# Nanobody variants against a cupin domain-containing protein

The target is a cupin domain-containing protein from a Chloroflexota bacterium.

Target sequence: MAEGELREIAVIKRDQVTQGESSGAMTRLGAISADSVGSEGLFMGVSRLPPGQRSSSHLHTNCESSLYVSAGRGRFLSGPRLDHIAPIEPGDFIFVPPNAPHAVANDGDVDLVLIVARTAQHELVEAYEPVPIG

Starting nanobody, numbered sequentially like the target: QVQLQESGGGLVQAGGSLRLSCAASGNISSILRMGWYRQAPGKEREFVAGIDDGNTYYADSVKGRFTISRDNAKNTVYLQMNSLKPEDTAVYYCAATLLLGIEPYWGQGTQVTVSS

In silico complex, binder last:
């Protein structure tokens, strides 16, 4: 029975990636998750933001997230007033600790595409009412 | 593979209207969003409008004048262009954005010319 407990390596093909719940204009796709491969901690997926759109302002209470910019460009907004502005472009990495208010904006003419990995299957998300920064 | 067939371009006087159509065929289940881009001579291609299952999106320059819509039964999107201006003159390209694709699939383009 020892070999019956070996976990199989899984390859999720790009046409098997499924769309999860959207967050505002942000399309969220899950690739590596408990639902797809039976992972216990890891989640990995893709988030896409259409041209000219901004994600909702929020924070995650239960996990760390990392992001990699695979396409597009924009701004990552942070700080209690969402006035710390970091430009982002393909090749950049972003770390989001728990309880850090943030939003992302796509200033370009193509989708902003972010590869997302996090330490929990589901984010416990709290909406954050920011001071507008324009 | 996704194939896109545009129609509806032409010549119109300023203040007039045109309706563009784009029919999608092939592996349409992989399409996240359909939309329109335009390219005027000597300029870079720019986003005009897009539509997915829950939302429509517009460039600021066309908000209030252009409306994108979709007929799911025909896998066709439309761009209703009202109150056209000479600045709207361009080749209009239909685009299909895939769930995981970096580059959209593109149509061949249809010319829209707005005379003053």
């Amino acid at each position: 029975m020892a070999e019956g407990e070996l976990r199989e390596i899984a390859v999720i093909k790009r046409d098997q990636v499924t769309q999860g719940e959207s967050s505002g204009a942000m399309t969220r796709l899950g690739a590596i998750s408990a639902d797809s491969v039976g992972s216990e901690g890891l989640f990995m997926g893709v988030s896409r933001l259409p041209p000219g759109q901004r994600s909702s302002s929020h924070l995650h209470t239960n996990c760390e997230s990392s992001l990699y910019v695979s396409a597009g460009r924009g701004r990552f907004l942070s700080g209690p007033r969402l006035d710390h502005i970091a430009p982002i472009e393909p090749g950049d990495f972003i770390f989001v600790p728990p309880n850090a208010p943030h939003a992302v904006a796509n200033d370009g003419d193509v989708d902003l595409v972010l590869i997302v990995a996090r330490t929990a299957q589901h984010e416990l998300v709290e909406a954050y009412e920011p001071v507008p920064i324009g | 593979q996704v194939q896109l067939q545009e129609s509806g371009g032409g010549l119109v006087q300023a203040g007039g209207s045109l309706r563009l159509s784009c029919a999608a065929s092939g592996n349409i289940s992989s399409i996240l969003r359909m939309g329109w881009y335009r390219q005027a001579p000597g300029k870079e291609r720019e986003f005009v409008a897009g539509i997915d299952d829950g939302n429509t999106y517009y460039a600021d320059s066309v908000k209030g004048r252009f409306t994108i819509s979709r007929d799911n039964a025909k896998n066709t999107v439309y761009l209703q262009m009202n109150s056209l201006k000479p600045e709207d003159t361009a080749v209009y390209y239909c685009a299909a954005t895939l769930l995981l694709g970096i580059e959209p699939y593109w149509g061949q383009g249809t010319q829209v010319t707005v005379s003053s």

The structures and binding outcomes described here are all computed; none has been measured in a laboratory.

1. The first mutant combines R33L in CDR1 with T97S and G101S in CDR3. In the starting design, which is the current lead, binder Arg33 packs against target Pro50 and forms a salt bridge with target Asp111. Binder Thr97 lies lightly against target Arg48 and Asp111, and the backbone of binder Gly101 hydrogen-bonds to target Arg48. The mutant is strongly disfavored by the calculation, and the lead stands. The model settles on no reliable placement, so new contacts cannot be described. A likely factor is that Leu33 has no charge to pair with target Asp111, though the three changes are not separated.

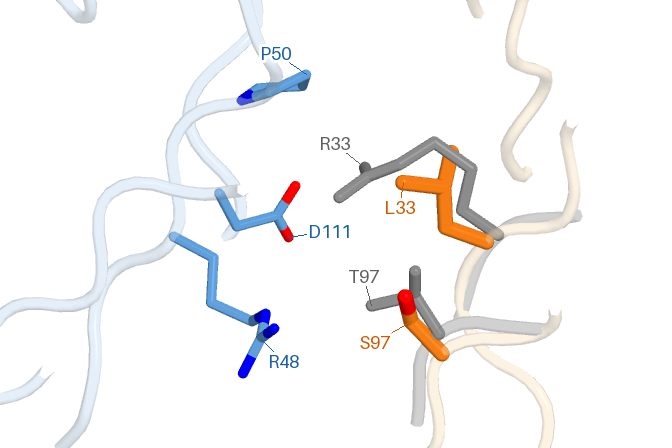
Close-up of R33L and T97S laid onto the earlier design's pose, with the old side chains in gray, the new ones in orange and target residues Arg48, Pro50 and Asp111 in blue. Here and below, any dashes link polar atoms that lie close in one sampled model; the description keeps to bonds found in a majority of the models.

2. This mutant pairs R33N in CDR1 with L100Q in CDR3. Binder Arg33 holds the contacts with target Pro50 and Asp111 described above, while binder Leu100 packs among target Arg14, Val17, Leu29 and Val46. Computed binding goes down by a large margin, and the current lead is kept. Again the predicted complex is too uncertain to yield contacts. Gln100 would place a polar group against the largely hydrophobic surface of Val17, Leu29 and Val46, which may contribute, but the share of each change is unknown.

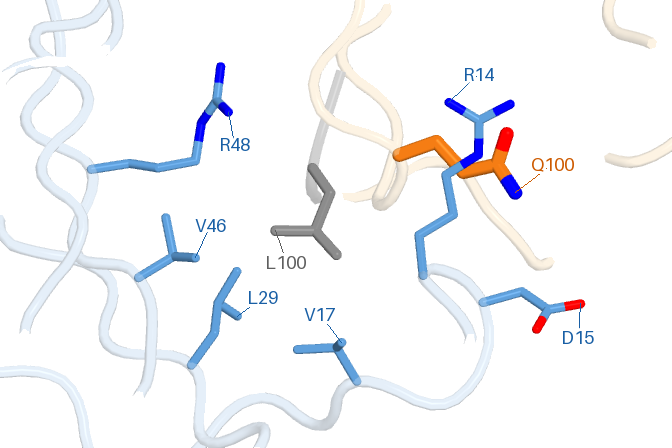
Close-up of L100Q laid onto the earlier design's pose, with target residues Arg14, Asp15, Val17, Leu29, Val46 and Arg48.

3. Two neighbors in CDR3 change together: L100I and G101Q. In the lead, binder Leu100 fills the space beside target Arg14, Val17, Leu29 and Val46, and the backbone of binder Gly101 hydrogen-bonds to target Arg48. The pair far underperforms the lead in silico and is not carried forward. No dependable interface is predicted. Ile is as hydrophobic as Leu and about the same size, so lost greasiness cannot be the cause at position 100; its different shape might matter, but G101Q could equally be responsible.

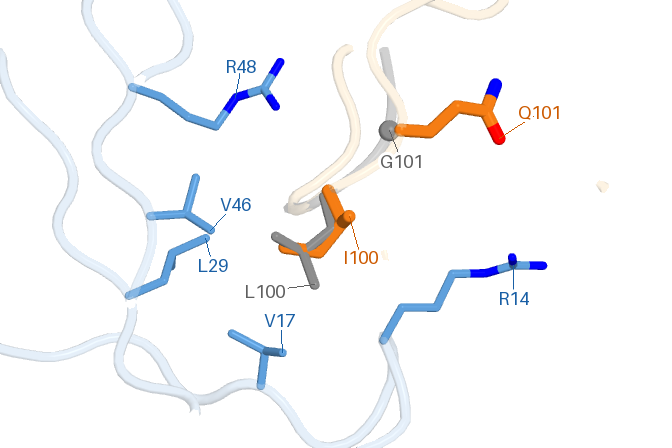
Close-up of L100I and G101Q, with target residues Arg14, Val17, Leu29, Val46 and Arg48.

4. Three CDR3 changes are made at once: L99M, G101Y and I102N. Binder Leu99 packs on target Leu29 and binder Ile102 on target Ala71, while the backbones of Leu99 and Gly101 both hydrogen-bond to target Arg48. The mutant is a better predicted binder than the starting design and becomes the current lead, carrying all three changes. Both backbone bonds remain. Met99 now reaches target Thr27, Arg28, Leu29, Val46 and Arg48, Tyr101 packs on target Arg14, and Asn102 adds a hydrogen bond to target Ser70 while still touching Ala71. The larger side chains at 99 and 101 probably help by covering more surface, although no single change can be credited.

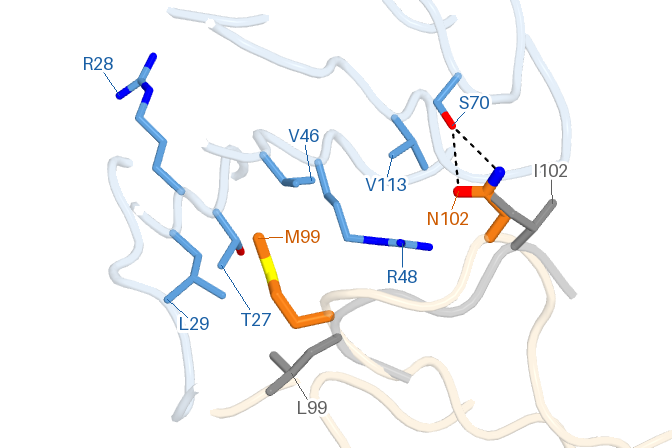
Close-up of L99M and I102N, with target residues Thr27, Arg28, Leu29, Val46, Arg48, Ser70 and Val113.

5. Here L32R in CDR1 and D53P in CDR2 join N102Y in CDR3. Binder Leu32 packs on target Thr27, binder Asp53 only brushes target Gln19, and binder Asn102 hydrogen-bonds to target Ser70 and packs on Ala71. The calculation disfavors this combination heavily, leaving the lead unchanged. It gives no trustworthy position for the new residues. Tyr102 is much bulkier than Asn and may not fit beside Ser70 and Ala71, but either of the other changes could also be to blame.

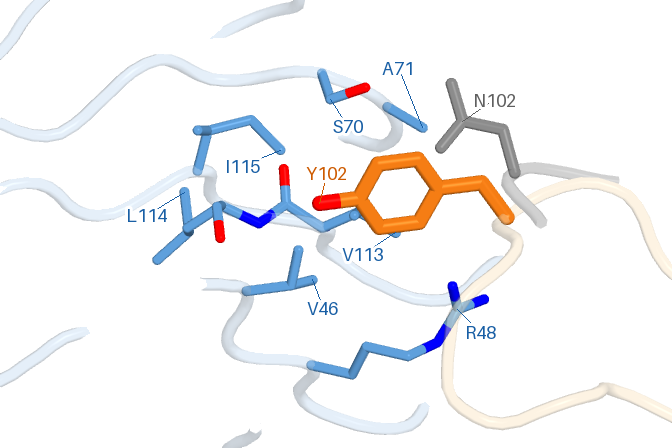
Close-up of N102Y laid onto the earlier design's pose, with target residues Val46, Arg48, Ser70, Ala71, Val113, Leu114 and Ile115.

6. The next mutant has Y101G and N102T, both in CDR3. Binder Tyr101 packs on target Arg14 and hydrogen-bonds to target Arg48 through its backbone; binder Asn102 bonds to target Ser70 and packs on Ala71. The mutant is a poorer predicted binder, by a plain margin, and the current lead remains. Gly101 keeps the backbone bond but loses the packing on Arg14, and Thr102 keeps Ala71 but loses the bond to Ser70. Binder Met99 also gives up contacts with target Thr27, Arg28 and Val46, while binder Tyr37 gains packing on target Asp109. The missing Tyr side chain likely costs contact surface, with N102T as a possible second cause.

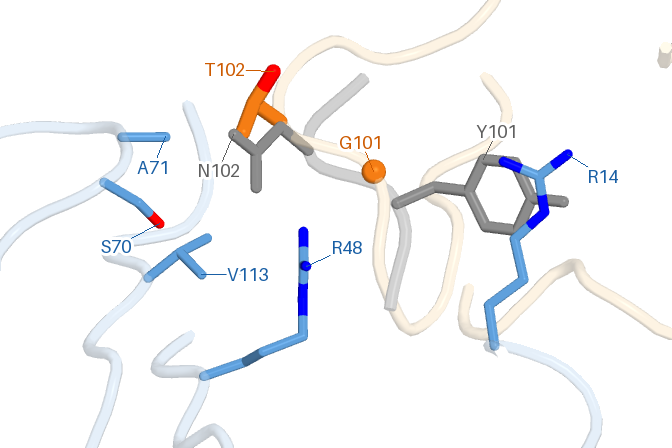
Close-up of Y101G and N102T, with target residues Arg14, Arg48, Ser70, Ala71 and Val113.

7. This mutant carries G54E in CDR2 and T97V in CDR3. Binder Gly54 has no lasting contact with the target, and binder Thr97 makes only light contact with target Arg48 and Asp111. The pair outperforms the lead in silico, so both changes are carried forward in a new current lead. Glu54 now grazes target Ser22, Val97 stays as lightly placed as Thr was, and binder Tyr37 packs on target Asp109. These differences are small and do not clearly explain the gain, nor do they show which change matters.

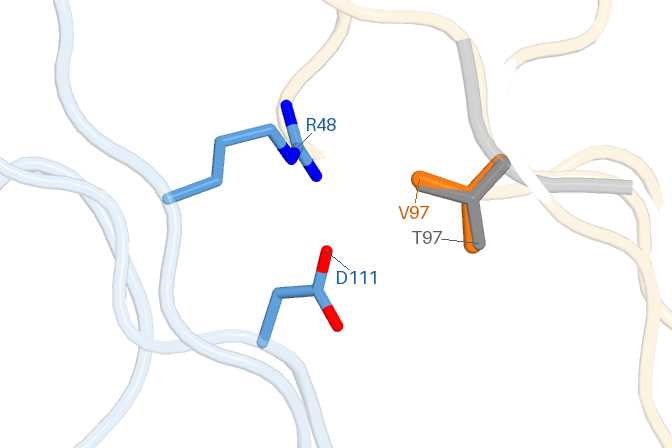
Close-up of T97V, with target residues Arg48 and Asp111.

8. L98Y and L100F put two aromatic residues into CDR3. The backbone of binder Leu98 hydrogen-bonds to target Arg48, and binder Leu100 packs on target Arg14, Val17, Leu29 and Val46. Computed binding goes down plainly, and the lead is retained. Tyr98 preserves the backbone bond and Phe100 touches the same four residues as Leu. Binder Tyr101 gains a hydrogen bond to target Arg14, while Tyr37 loses its packing on target Asp109. The contacts alone do not account for the drop; the extra bulk of the two rings may fit less comfortably.

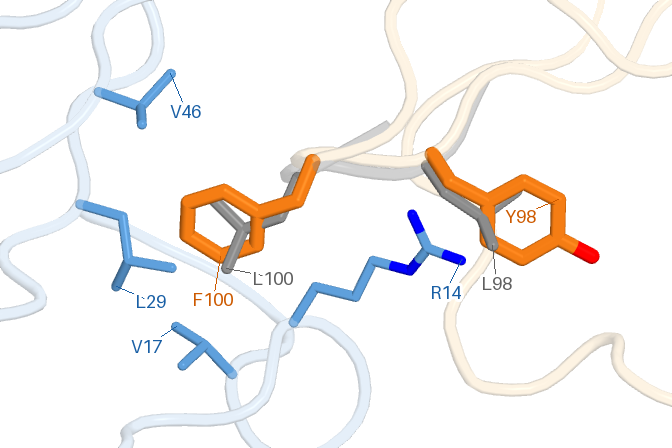
Close-up of L98Y and L100F, with target residues Arg14, Val17, Leu29 and Val46.

9. R33K in CDR1 is combined with L100V in CDR3. Binder Arg33 makes the salt bridge with target Asp111 and packs on Pro50, and binder Leu100 sits against target Arg14, Val17, Leu29 and Val46. The mutant is a far poorer predicted binder, and the current lead stays as it was. Its interface cannot be modelled with confidence. Lys keeps the positive charge, so loss of charge is not the explanation here. Val is smaller than Leu and may fill its site less well, but the two changes cannot be told apart.

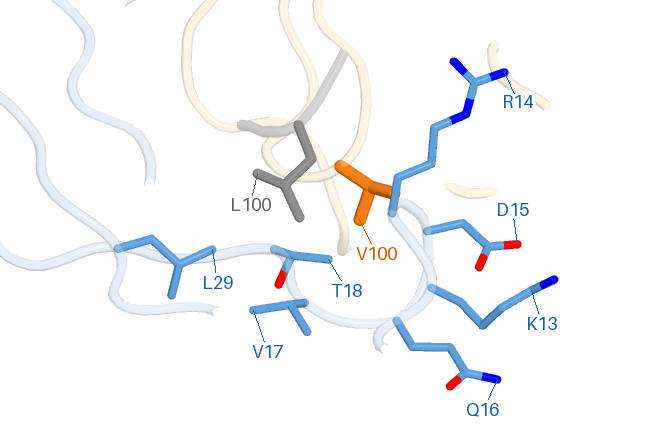
Close-up of L100V laid onto the earlier design's pose, with target residues Lys13, Arg14, Asp15, Gln16, Val17, Thr18 and Leu29.

10. E54R in CDR2 is tested with Y101W in CDR3. Binder Glu54 only grazes target Ser22, whereas binder Tyr101 packs on target Arg14 and Asp15 and holds its backbone bond to Arg48. Despite a sound predicted pose, the mutant is strongly disfavored by the calculation and is dropped. Arg54 actually gains packing and a hydrogen bond at Ser22. Trp101 keeps Arg14 and the backbone bond but loses Asp15; nearby, Leu98 loses its backbone bond to Arg48, and Met99 its contacts with target Thr27 and Arg28. The larger Trp may disturb its CDR3 neighbors, though E54R is not excluded as a cause.

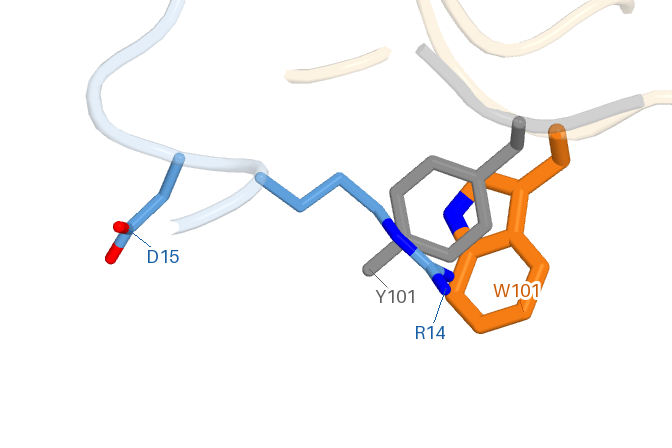
Close-up of Y101W, with target residues Arg14 and Asp15.

11. Two CDR2 positions change: N55L and Y57D. Binder Asn55 lies loosely near target Gly24, and binder Tyr57 packs on target Pro50 and Gln53. This mutant underperforms the lead in silico by a wide margin, so neither change is kept. No firm contacts can be assigned to it. Asp57 replaces an aromatic ring with a small charged group, which probably removes the packing on Pro50; N55L may add to the loss.

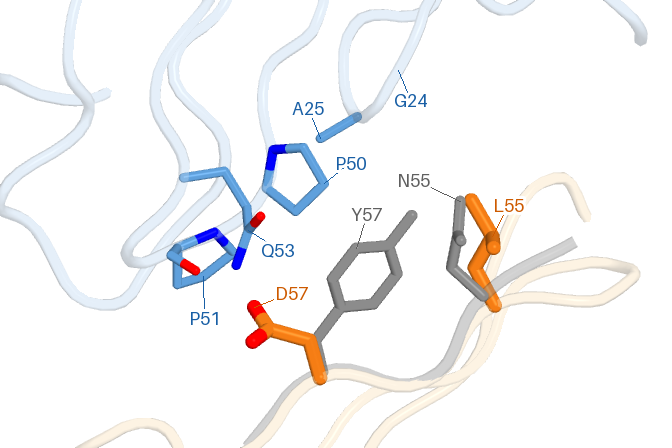
Close-up of N55L and Y57D laid onto the earlier design's pose, with target residues Gly24, Ala25, Pro50, Pro51 and Gln53.

12. S29Q in CDR1 accompanies Y57F in CDR2. Binder Ser29 skims target Thr18 and Gln19, and binder Tyr57 packs on target Pro50 and Gln53. Computed binding is essentially unchanged, and the current lead is retained. Gln29 touches the same two residues just as lightly, and Phe57 packs exactly where Tyr did, while binder Tyr37 loses its packing on target Asp109. The aromatic ring thus seems to be what matters at position 57, with the hydroxyl group dispensable.

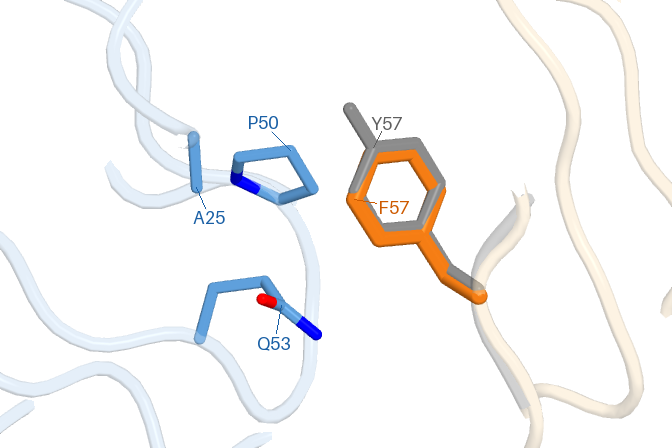
Close-up of Y57F, with target residues Ala25, Pro50 and Gln53.

13. Histidine enters twice, through R33H in CDR1 and V97H in CDR3. Binder Arg33 pairs with target Asp111 and packs on Pro50, and binder Val97 lies lightly by target Arg48 and Asp111. The calculation places the mutant far below the current lead, which is kept. The modelled complex is not reliable enough to list contacts. His is shorter than Arg and mostly uncharged at neutral pH, so it may be a weak partner for Asp111; V97H could contribute as well.

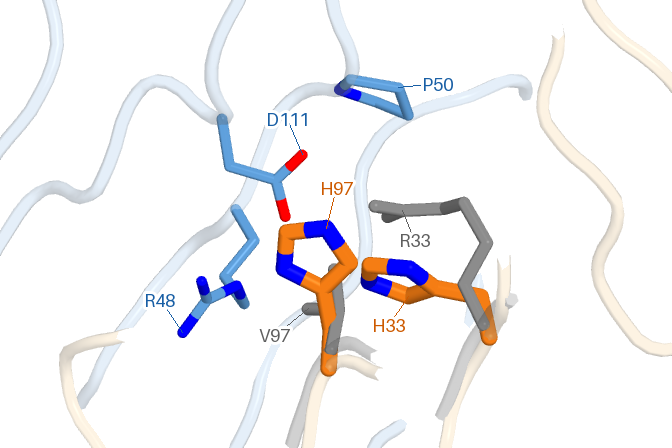
Close-up of R33H and V97H laid onto the earlier design's pose, with target residues Arg48, Pro50 and Asp111.

14. I31L in CDR1 is paired with E54D in CDR2. Binder Ile31 has no steady contact with the target, and binder Glu54 merely grazes target Ser22. The mutant is favored by the calculation and becomes the current lead, with both changes carried forward. Leu31 still makes no steady contact, but Asp54 hydrogen-bonds to Ser22. Elsewhere, binder Asn27 bonds to target Asp15 and the side chain of binder Asn55 to the backbone of target Gly24. On the debit side, Met99 loses contacts with target Thr27, Arg28 and Val46, and binder Arg33 comes near the like-charged Arg48. The new polar contacts plausibly outweigh these costs, but the two changes are not separated.

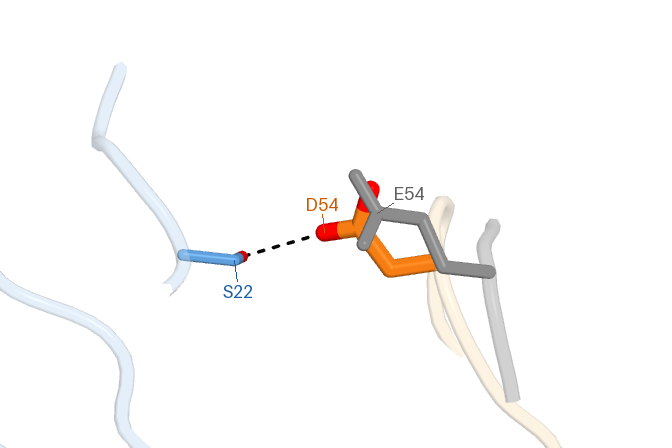
Close-up of E54D, with target residue Ser22.

15. S29T in CDR1 joins Y101F and N102T in CDR3. Binder Ser29 lightly touches target Asp15 and Thr18. Binder Tyr101 packs on target Arg14 and Asp15, with its backbone bonded to Arg48, and binder Asn102 bonds to target Ser70 and packs on Ser70 and Ala71. The trio is a much poorer predicted binder, and the lead is unchanged. The prediction offers no secure set of new contacts. Replacing Asn102 may forfeit the bond to Ser70, but the result cannot be assigned to any one change.

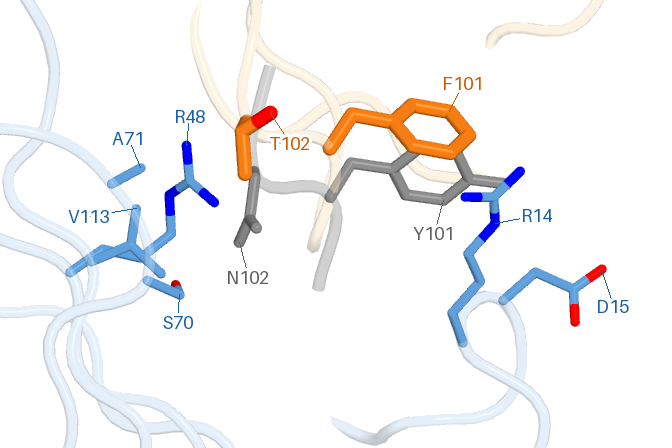
Close-up of Y101F and N102T, with target residues Arg14, Asp15, Arg48, Ser70, Ala71 and Val113.

16. R33S in CDR1 is combined with N55D and Y57I in CDR2. Binder Arg33 forms the salt bridge with target Asp111, packs on Pro50 and lies near Arg48. The side chain of binder Asn55 hydrogen-bonds to the backbone of target Gly24, and binder Tyr57 packs on target Pro50 and Gln53. Computed binding goes down sharply, so the current lead continues. The model cannot place the altered interface convincingly. Ser33 is too short and uncharged to replace the salt bridge, a probable part of the loss alongside the two CDR2 changes.

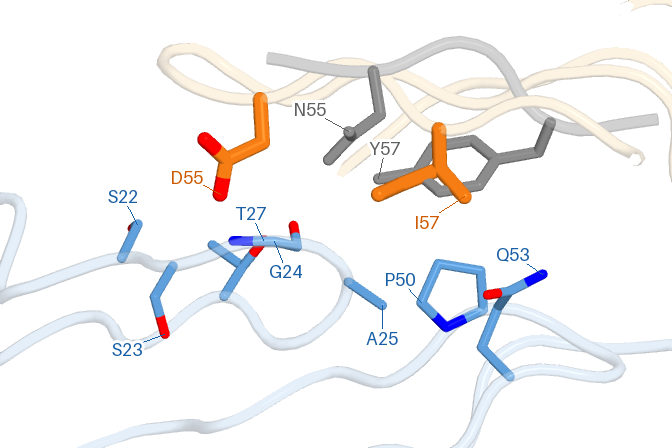
Close-up of N55D and Y57I, with target residues Ser22, Ser23, Gly24, Ala25, Thr27, Pro50 and Gln53.

17. N27D and S29D add two acidic residues to CDR1. Binder Asn27 hydrogen-bonds to target Asp15, and binder Ser29 rests lightly on target Asp15 and Thr18. The mutant falls far short of the lead in silico and is set aside. Neither new Asp holds a steady contact, and the bonds from binder Asp54 to target Ser22 and from Asn55 to the backbone of Gly24 disappear, as does Met99's packing on target Val17. Negative charges brought near the negative Asp15 probably repel it, though which Asp does more harm is unresolved.

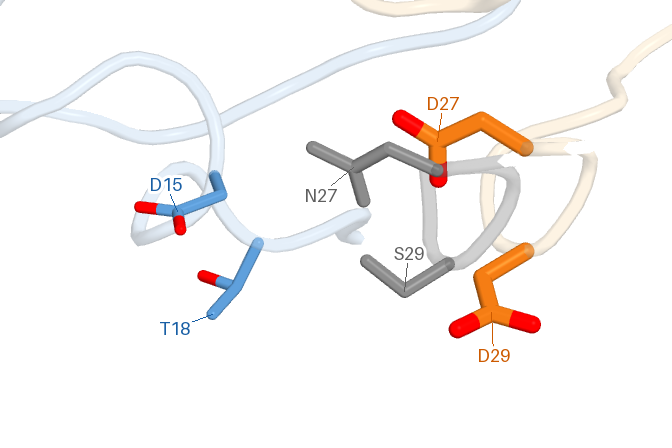
Close-up of N27D and S29D, with target residues Asp15 and Thr18.

18. This mutant combines R33A in CDR1, D54N in CDR2 and L98N in CDR3. Binder Arg33 pairs with target Asp111 and packs on Pro50, binder Asp54 hydrogen-bonds to target Ser22, and binder Leu98 makes slight contact with target Arg48. The calculation strongly disfavors the combination, and the lead is retained. No confident new interface emerges. Ala33 cannot form the salt bridge with Asp111, a likely contributor, but the other two changes may matter too.

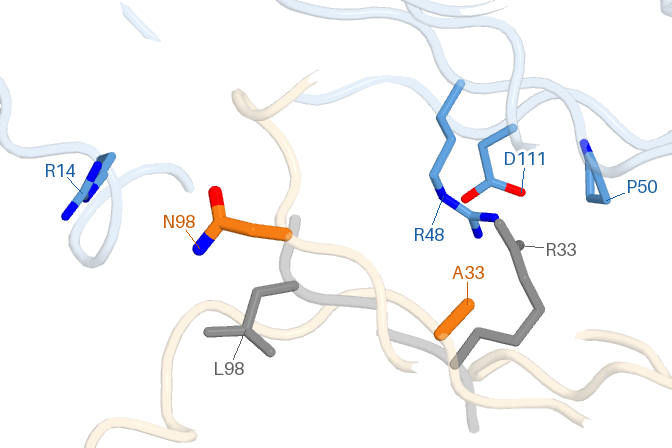
Close-up of R33A and L98N, with target residues Arg14, Arg48, Pro50 and Asp111.

The best design overall is the lead established by mutant 14. It differs from the start by I31L, G54D, T97V, L99M, G101Y and I102N, and is predicted to bind far better than the starting design.

Best design: QVQLQESGGGLVQAGGSLRLSCAASGNISSLLRMGWYRQAPGKEREFVAGIDDDNTYYADSVKGRFTISRDNAKNTVYLQMNSLKPEDTAVYYCAAVLMLYNEPYWGQGTQVTVSS

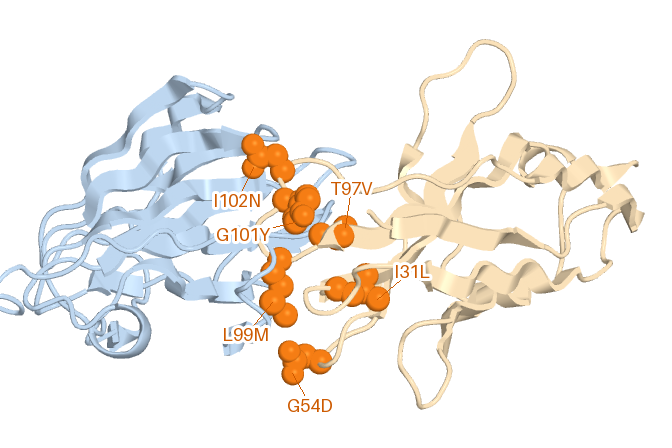
The whole final complex, with the target in pale blue, the binder in pale orange and the side chains that differ from the start as orange spheres.

**What this target wants from a binder**

The predictions favor keeping Arg at binder position 33, where it pairs with target Asp111 and packs on Pro50. All six replacements, even Lys, appear in heavily disfavored mutants, though always beside other changes. At position 100 they favor Leu against target Val17, Leu29 and Val46: Gln, Ile and Val accompany large losses and Phe a plain one, again never alone. Position 57 calls for an aromatic ring over target Pro50 and Gln53; Phe serves as well as Tyr, while Asp and Ile occur in much poorer predicted binders.

In the rest of CDR3, Met99, Tyr101 and Asn102 arrive together in a favored mutant, so their separate values are unknown. Later replacements of Tyr101 by Gly, Trp or Phe, and of Asn102 by Tyr or Thr, all accompany losses, which supports a Tyr near target Arg14 and Asp15 and a small polar Asn beside Ser70.

Near target Ser22, an acidic residue at position 54 features in both later gains, with Asp forming a hydrogen bond; Arg and Asn there accompany large losses. Near target Asp15, the advice is to avoid added negative charge at positions 27 and 29, and to keep Asn27. Asn55, which bonds to the backbone of target Gly24, also looks worth keeping, but it was only ever changed together with Tyr57. Binder Tyr37 and Phe47 contact target Asp109 in the best design but were never varied, so their importance is untested.